# Swaps on a small helical binder for a superoxide dismutase family protein

The target is a superoxide dismutase family protein from Eubacteriales.

Target sequence: MLRVIHEMPAAHAVIRGSETFETIQGNVYFYEVYNGTILVGEIFGIPDEVEKESGGFLGFHIHEGGSCTGSPEEAFAFAGGHLNPEKEPHPKHQGDLPPLLSHRGIAWMEVYTGRFYPEDVIGKTIIIHDCPDDFRTQPSGGSGRKIACGEIEGWEKS

Starting binder, the first working design: QKKKKKKKIKEAIKLIKLMLDQLISQLKRIKKNFKDPKERKKAIEYVTSMYINQIIELIEKVL

Folding the sequences together gives this model.
């Protein structure tokens, strides 16, 4: 078990499921490292049905909007699209991350990305989707419904 | 100058090892959870591509 994280995170998001997926909860921590960010995600309460339909892979993206609020027609509608200031096609968006892999309702990941520093994503949102990316479908890559969301906040405020 | 570059390479190697460990972990779970050979192969290709692309981008920034 190799870990390169030994300090406090620079940013954090509390993950909560939508009304339809109220059992989903967790945390994502953002650590500044050489040339980018390590994300550590701990997600619980993923429904069995979601795991079976997705094969255990869930979409995992940072979105440009800063709010996890939504509309009756669309959960988390105000999170907007994937973070993509350079207007690259999916899956090269700055907010595109490897998928979460869930098992028995629990998913965790520790992943490096060089596409942003934690400070670049404070004030944005991170979203879990009930379907993995397929790399061919624009704009979201076929990730399916947004099932959980967290607003990314700076750690030092706590 | 040379000492700073050596340190950047050393840090990049640590991050690459982390990424490979994560990839191996996900590959083990795919082997366990995907019974259909075609679906398993697609999942392996998808996950491997995601991690390898990030590793390539890191290497390009260090060189």
């Amino acid at each position: 078990m190799l870990r390169v994280i030994h300090e406090m995170p620079a940013a954090h998001a509390v993950i909560r499921g939508s009304e339809t997926f109220e059992t989903i909860q967790g945390n994502v921590y953002f650590y500044e490292v050489y040339n980018g960010t390590i994300l550590v995600g701990e997600i619980f309460g993923i429904p069995d049905e979601v795991e079976k339909e997705s094969g255990g892979f869930l979409g995992f993206h940072i979105h440009e909007g800063g709010s996890c609020t939504g509309s009756p027609e669309e959960a988390f509608a105000f999170a907007g699209g994937h973070l993509n200031p350079e207007k690259e096609p999916h899956p090269k968006h700055q907010g595109d991350l490897p998928p979460l892999l869930s098992h028995r309702g629990i998913a965790w990941m520790e992943v490096y990305t060089g596409r942003f520093y934690p400070e670049d994503v404070i004030g944005k949102t991170i979203i879990i989707h009930d379907c993995p990316d397929d790399f061919r479908t624009q704009p979201s890559g076929g990730s399916g419904r947004k099932i959980a969301c967290g607003e990314i906040e700076g750690w030092e405020k706590s | 100058q040379k000492k700073k570059k050596k340190k950047k390479i050393k840090e990049a190697i640590k991050l690459i090892k982390l990424m490979l460990d994560q990839l191996i972990s996900q590959l083990k779970r795919i082997k366990k959870n995907f019974k259909d050979p075609k679906e398993r192969k697609k999942a392996i290709e998808y996950v491997t591509s995601m991690y390898i692309n990030q590793i390539i981008e890191l290497i390009e920034k260090v060189l």

Every structure and every verdict on binding below comes from computer prediction, not from measurement, so whether any of these designs truly binds is unknown.

## 1. V62->S

Candidate 1 swaps V62, in helix 2 of the binder, for a small polar serine. Does the working design gain or lose?

Prediction: the swap is computed to be unfavorable, and V62 stays. V62 rests against the target's Y34. S62 still meets Y34, now through a hydrogen bond. A likely reason is that the bond doesn't repay the nonpolar contact given up against the aromatic ring.

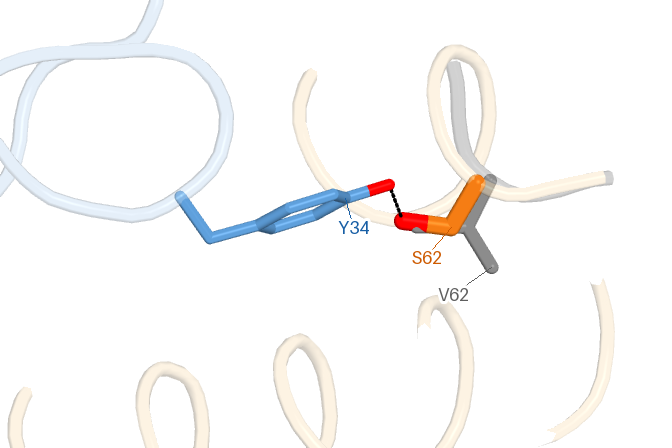
Close-up of V62->S, with the old side chain in gray, the new one in orange and the target's Y34 in blue. In every panel, a dashed line is a polar contact in that particular model; some don't hold up in repeat predictions, and the text doesn't count them.

## 2. K17->Y

Candidate 2 swaps K17, in the binder's helix 1, for tyrosine, trading a positive charge for an aromatic ring. What follows?

Prediction: the swap is expected to hurt, so K17 is kept. Neither K17 nor Y17 holds a lasting contact with the target, so the contacts do not explain the loss.

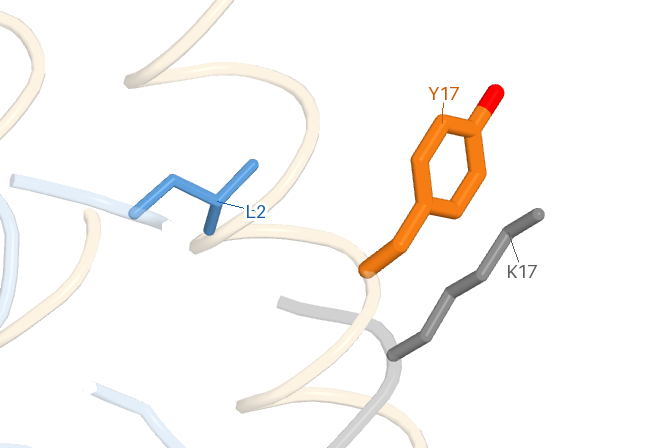
Close-up of K17->Y, with the target's L2 drawn.

## 3. Q22->Y

Candidate 3 swaps Q22, in helix 1, for the larger, aromatic tyrosine. Is the extra size useful here?

Prediction: predicted binding is weaker, and the working design is unchanged. Q22 lies against the target's E110. With Y22 the model finds no reliable placement for the binder, so no new contacts can be read. Perhaps the bulkier ring fits poorly beside E110.

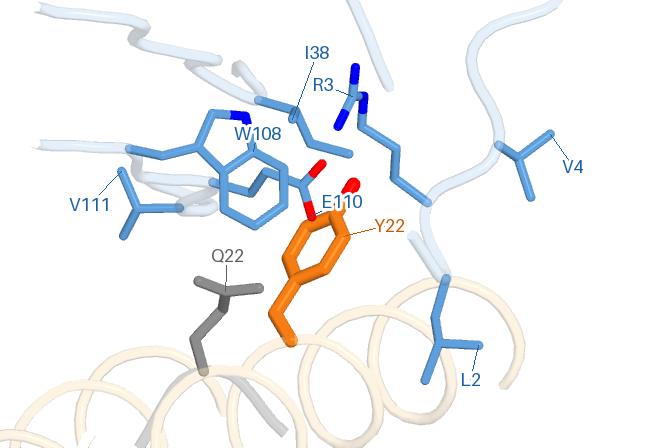
Close-up of Q22->Y, with the target's L2, R3, V4, I38, W108, E110 and V111 drawn.

## 4. L58->M

Candidate 4 swaps L58, in helix 2, for methionine: one nonpolar side chain for another, more flexible one. Does so mild a change matter?

Prediction: it is computed to be unfavorable, and L58 remains. L58 sits against Y34 and Y112 of the target. The pose with M58 is too uncertain to show what replaces those contacts, and the similar chemistry of the two residues leaves the reason open.

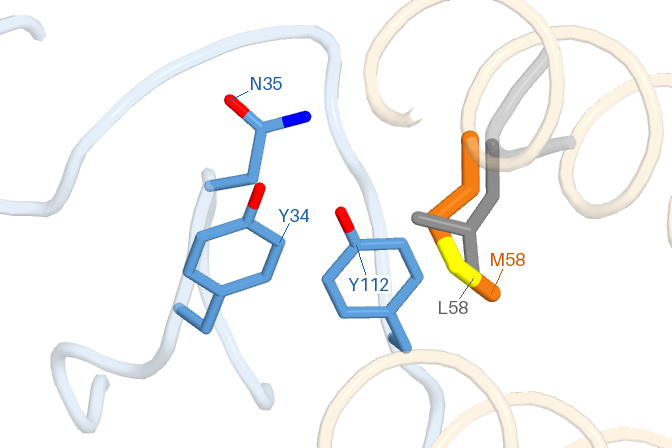
Close-up of L58->M, with the target's Y34, N35 and Y112 drawn.

## 5. E57->W

Candidate 5 swaps E57, in helix 2, for tryptophan, so a negative charge gives way to a large aromatic. How does the design fare?

Prediction: predicted binding is much weaker, and E57 is retained. E57 forms a salt bridge with the target's R115. Tryptophan has no charge to offer that arginine, which probably accounts for at least part of the drop. The pose with W57 can't be trusted in detail.

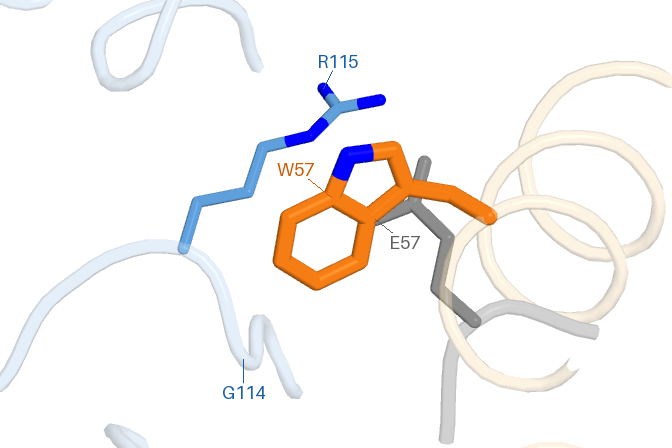
Close-up of E57->W, with the target's G114 and R115 drawn.

## 6. M19->E

Candidate 6 swaps M19, in helix 1, for glutamate, putting a negative charge where a nonpolar side chain was. Is that tolerated?

Prediction: the swap is expected to hurt, and M19 stays in the working design. M19 lies against the target's Y112. No dependable pose emerges with E19. A charged group is probably a poor replacement for a nonpolar one against this aromatic residue.

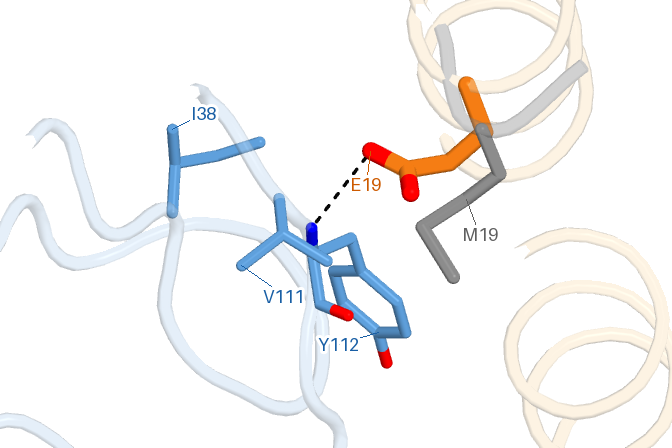
Close-up of M19->E, with the target's I38, V111 and Y112 drawn.

## 7. K8->W

Candidate 7 swaps K8, near the start of helix 1, for tryptophan. Could a large aromatic do more than lysine at this spot?

Prediction: predicted binding is weaker, so lysine is kept. K8 touches the target's Y34. W8 might seem a natural partner for a tyrosine, yet the model settles on no clear pose. The side chain's bulk may be the problem.

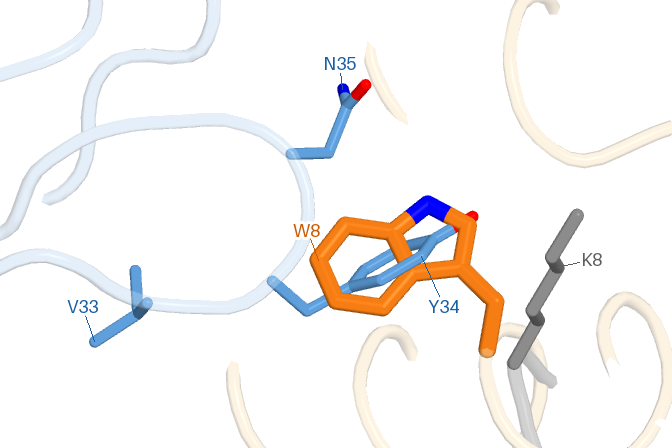
Close-up of K8->W, the variant laid onto the earlier design's pose, with the target's V33, Y34 and N35 drawn.

## 8. K61->Q

Candidate 8 swaps K61, late in helix 2, for glutamine, which is polar but shorter and uncharged. Can it stand in for lysine?

Prediction: the swap is computed to be unfavorable, and K61 stays. K61 makes a hydrogen bond to the backbone of the target's G114. Glutamine can also form hydrogen bonds, but its shorter reach may not serve here. The uncertain pose leaves this unconfirmed.

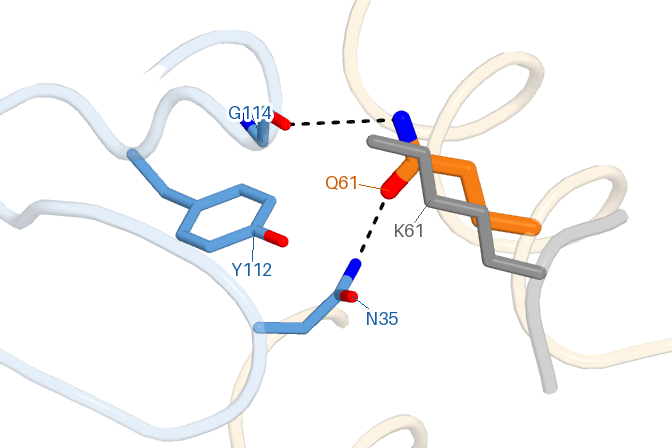
Close-up of K61->Q, with the target's N35, Y112 and G114 drawn.

## 9. Y51->W

Candidate 9 swaps Y51, in the middle of helix 2, for tryptophan, one aromatic for a larger one. Which suits the working design better?

Prediction: predicted binding is weaker with W51, so tyrosine holds its place. Y51 rests on P98 and V111 of the target. The placement with W51 isn't reliable enough to compare contacts. In this version of the binder, the larger ring may simply not be accommodated.

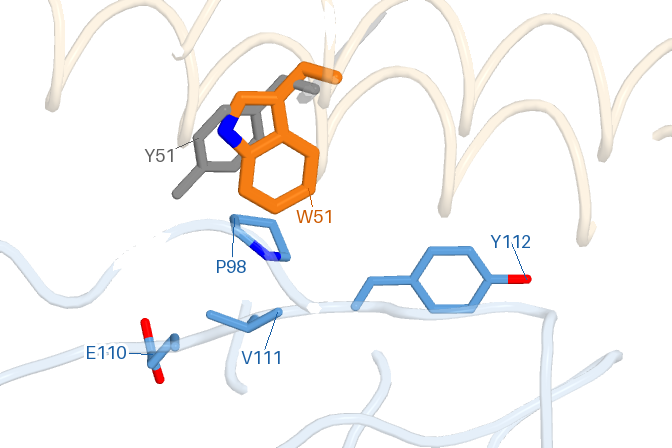
Close-up of Y51->W, with the target's P98, E110, V111 and Y112 drawn.

## 10. L15->H

Candidate 10 swaps L15, in helix 1, for histidine, which is polar and aromatic. What does a polar group do here?

Prediction: the swap is computed to be strongly favorable, and H15 enters the working design. L15 packs against the target's V33, Y34, I38 and Y112. H15 keeps Y34 and I38, adds V4 and I5, and forms a hydrogen bond to E110. That polar link to an acidic residue, which leucine cannot make, is the likeliest source of the gain. Nearby, Q22 picks up a hydrogen bond to the backbone of E110, while Q54 loses one to T113.

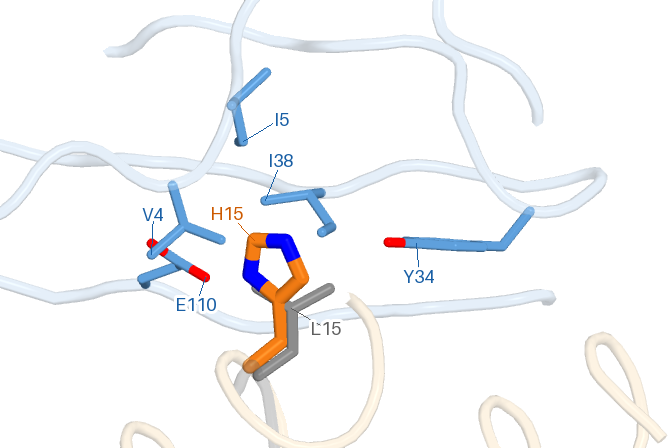
Close-up of L15->H, the old binder laid onto the new pose, with the target's V4, I5, Y34, I38 and E110 drawn.

## 11. N33->L

Candidate 11 takes the design with H15 and swaps N33, near the end of helix 1, for nonpolar leucine. Is asparagine needed?

Prediction: predicted binding is much weaker, and N33 is kept. N33 makes a hydrogen bond to the backbone of the target's G55. L33 has no polar group to replace it and finds no lasting contact of its own, which plausibly explains the loss. Y46 and V47 also give up contacts, with D134 and P99.

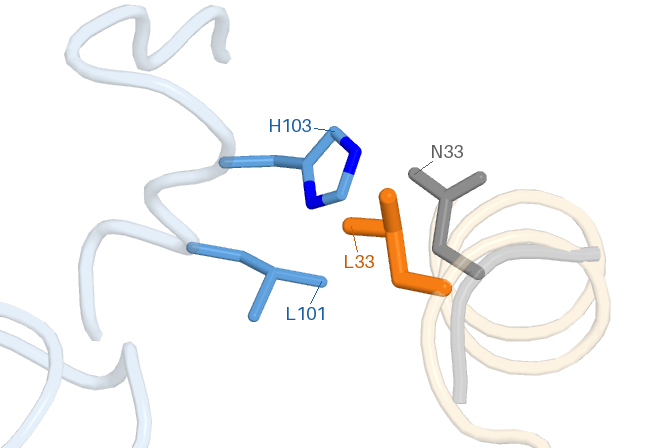
Close-up of N33->L, the old binder laid onto the new pose, with the target's L101 and H103 drawn.

## 12. N33->D

Candidate 12 swaps the same N33 for aspartate, close to asparagine in size but negatively charged. Is similar shape enough?

Prediction: the swap is expected to hurt badly, and N33 stays again. D33 also loses the hydrogen bond to the G55 backbone and settles on nothing else. A salt bridge between the binder's E57 and the target's R115 appears, but doesn't rescue the design. The added charge is probably what the site refuses.

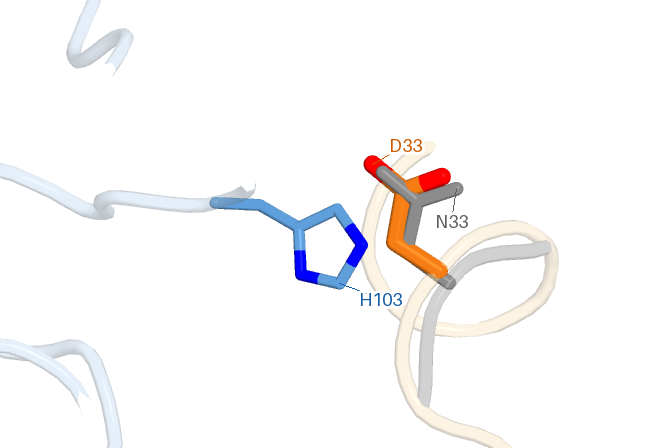
Close-up of N33->D, the old binder laid onto the new pose, with the target's H103 drawn.

## 13. Q54->N

Candidate 13 swaps Q54, in helix 2, for asparagine, which has the same polar group on a shorter side chain. Does the length matter?

Prediction: the swap is expected to help, and N54 joins H15 in the working design. Q54 only packs, against V111, Y112 and T113. N54 keeps V111 and forms hydrogen bonds to the backbone of Y112 and to R115. The shorter side chain seems to place its polar group better. Elsewhere, E57 gains a salt bridge with R115, and Y46 trades its contact with D134 for a hydrogen bond to H90.

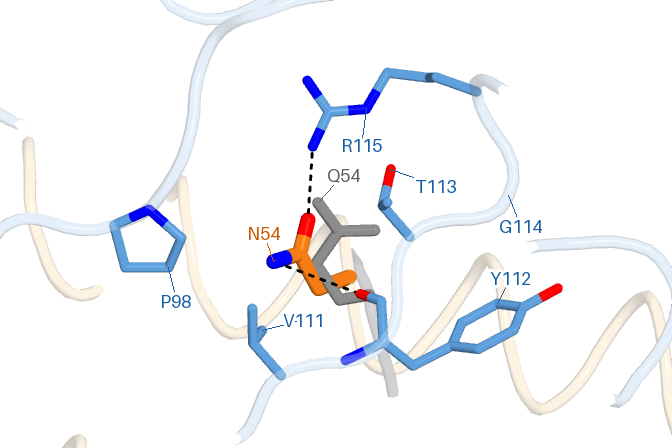
Close-up of Q54->N, with the target's P98, V111, Y112, T113, G114 and R115 drawn.

## 14. K8->E

Candidate 14 returns to K8, now swapping it for glutamate and so reversing the charge. Does the sign matter?

Prediction: the swap is computed to be close to neutral, and the working design keeps K8. Both lysine and glutamate lie against the target's Y34, so the contact survives the change of charge. The charge itself probably does little here.

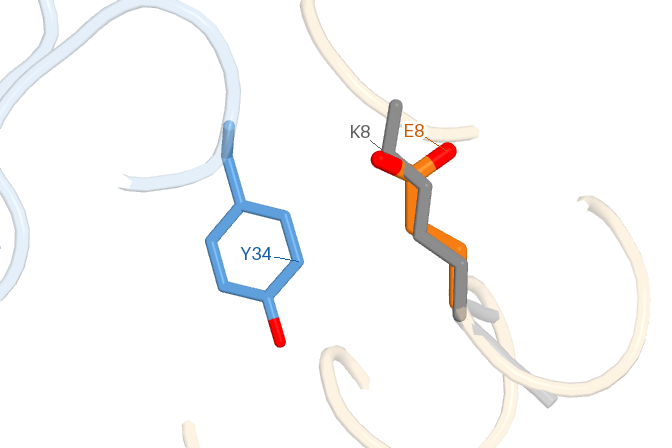
Close-up of K8->E, with the target's Y34 drawn.

## 15. H15->L

Candidate 15 swaps H15 back to the starting leucine, with N54 still in place. Is histidine still needed?

Prediction: predicted binding is much weaker, and H15 stays. H15 packs on V4, I5, Y34 and I38 and has its hydrogen bond to E110. Leucine cannot form that bond, and the pose with L15 is no longer dependable. This agrees with candidate 10, again pointing to the polar link.

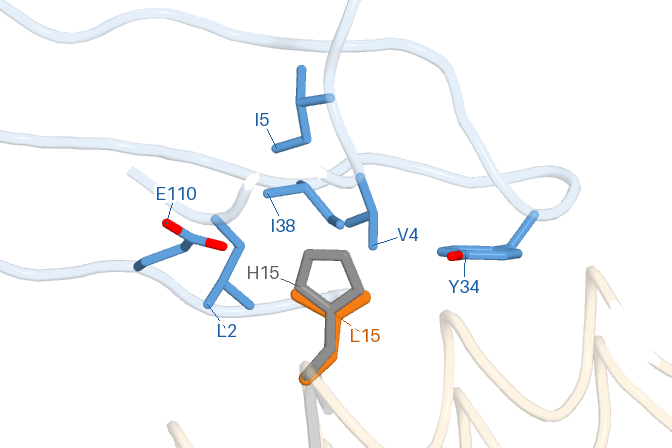
Close-up of H15->L, the variant laid onto the earlier design's pose, with the target's L2, V4, I5, Y34, I38 and E110 drawn.

## 16. Y51->W

Candidate 16 repeats the swap of candidate 9, this time in a design carrying H15 and N54. Does the new setting change the answer?

Prediction: here the swap is computed to be favorable, and W51 enters the working design. Y51 touches only P98, whereas W51 reaches P98, M109 and V111. The larger nonpolar surface is a likely reason. It outweighs the loss of two hydrogen bonds, Y46 to H90 and N54 to R115. Which earlier swap makes room for W51 is not isolated.

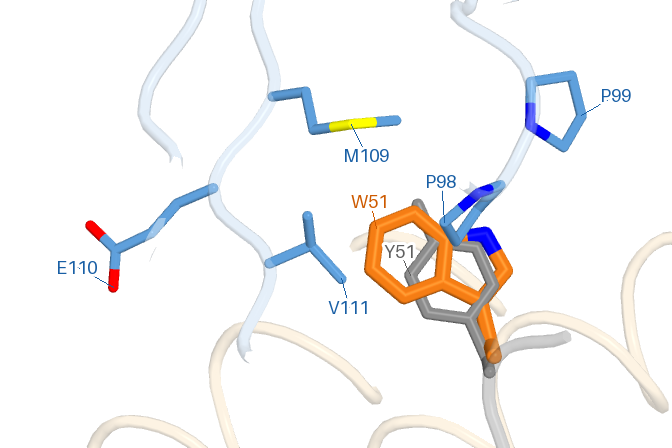
Close-up of Y51->W, with the target's P98, P99, M109, E110 and V111 drawn.

## 17. R29->A

Candidate 17 swaps R29, in helix 1, for alanine, removing a long charged side chain. How much does the design depend on it?

Prediction: predicted binding is about the same, and R29 is left in place. R29 packs on F57 and L101 and makes a hydrogen bond to the backbone of S102. A29 keeps both packing contacts but not the bond, which therefore seems to add little.

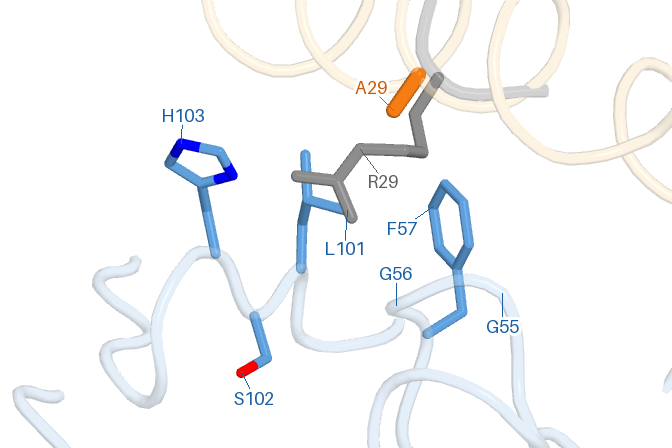
Close-up of R29->A, with the target's G55, G56, F57, L101, S102 and H103 drawn.

## 18. N53->Q

Candidate 18 swaps N53, in helix 2, for glutamine, one step longer. Does more reach find a partner?

Prediction: there is no real change, and N53 stays. N53 has no lasting contact with the target, and Q53 manages only a glancing one with K92, too slight to expect much from.

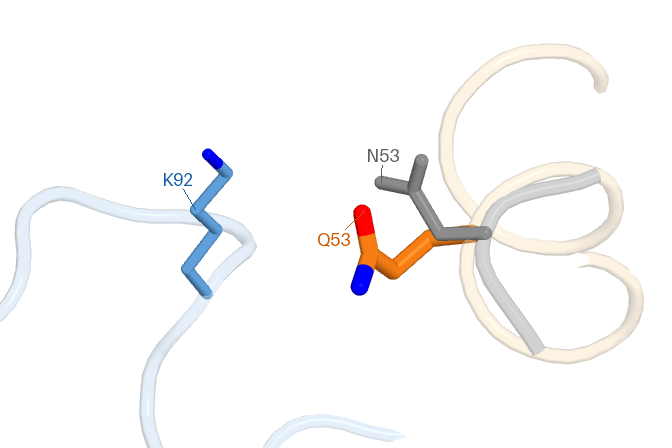
Close-up of N53->Q, with the target's K92 drawn.

## The best design and what this target wants

The best design overall is the one from candidate 16, with H15, N54 and W51. Its predicted binding is much stronger than the starting design's.

Final binder: QKKKKKKKIKEAIKHIKLMLDQLISQLKRIKKNFKDPKERKKAIEYVTSMWINNIIELIEKVL

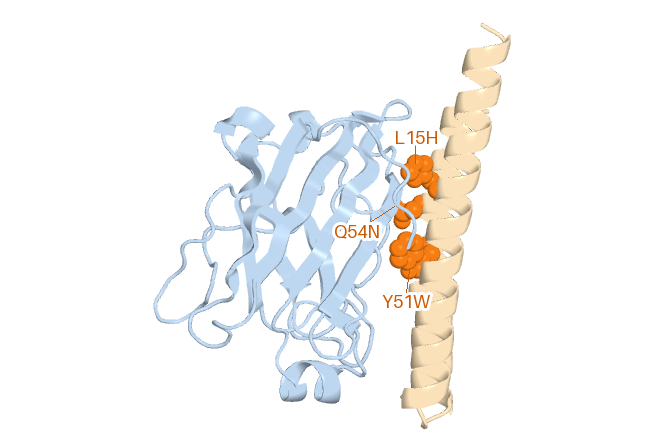
The whole final complex, with the target in pale blue, the binder in pale orange and the side chains that differ from the start as orange spheres.

The predictions favor a polar side chain at 15 that can pair with the target's E110 while packing on V4, Y34 and I38; histidine beats leucine in both tests. At 33 they favor asparagine, bonded to the G55 backbone, over leucine or aspartate. At 54 the shorter asparagine, bonded to the Y112 backbone, is preferred to glutamine.

Position 51 wants a broad aromatic against P98, M109 and V111, but tryptophan is expected to help only once H15 and N54 are both present. A swap that fails in one design may therefore deserve another try in a later one.

Near R115, the predictions favor keeping the acid E57 rather than a tryptophan. Around Y34 and Y112 they favor nonpolar M19, L58 and V62, and advise against glutamate at 19 or serine at 62. Lysine is preferred to glutamine at 61, and glutamine to tyrosine at 22. Position 8 accepts either charge, though tryptophan there is expected to hurt, at least in the starting design. Positions 29 and 53 look tolerant of the single swap tried at each.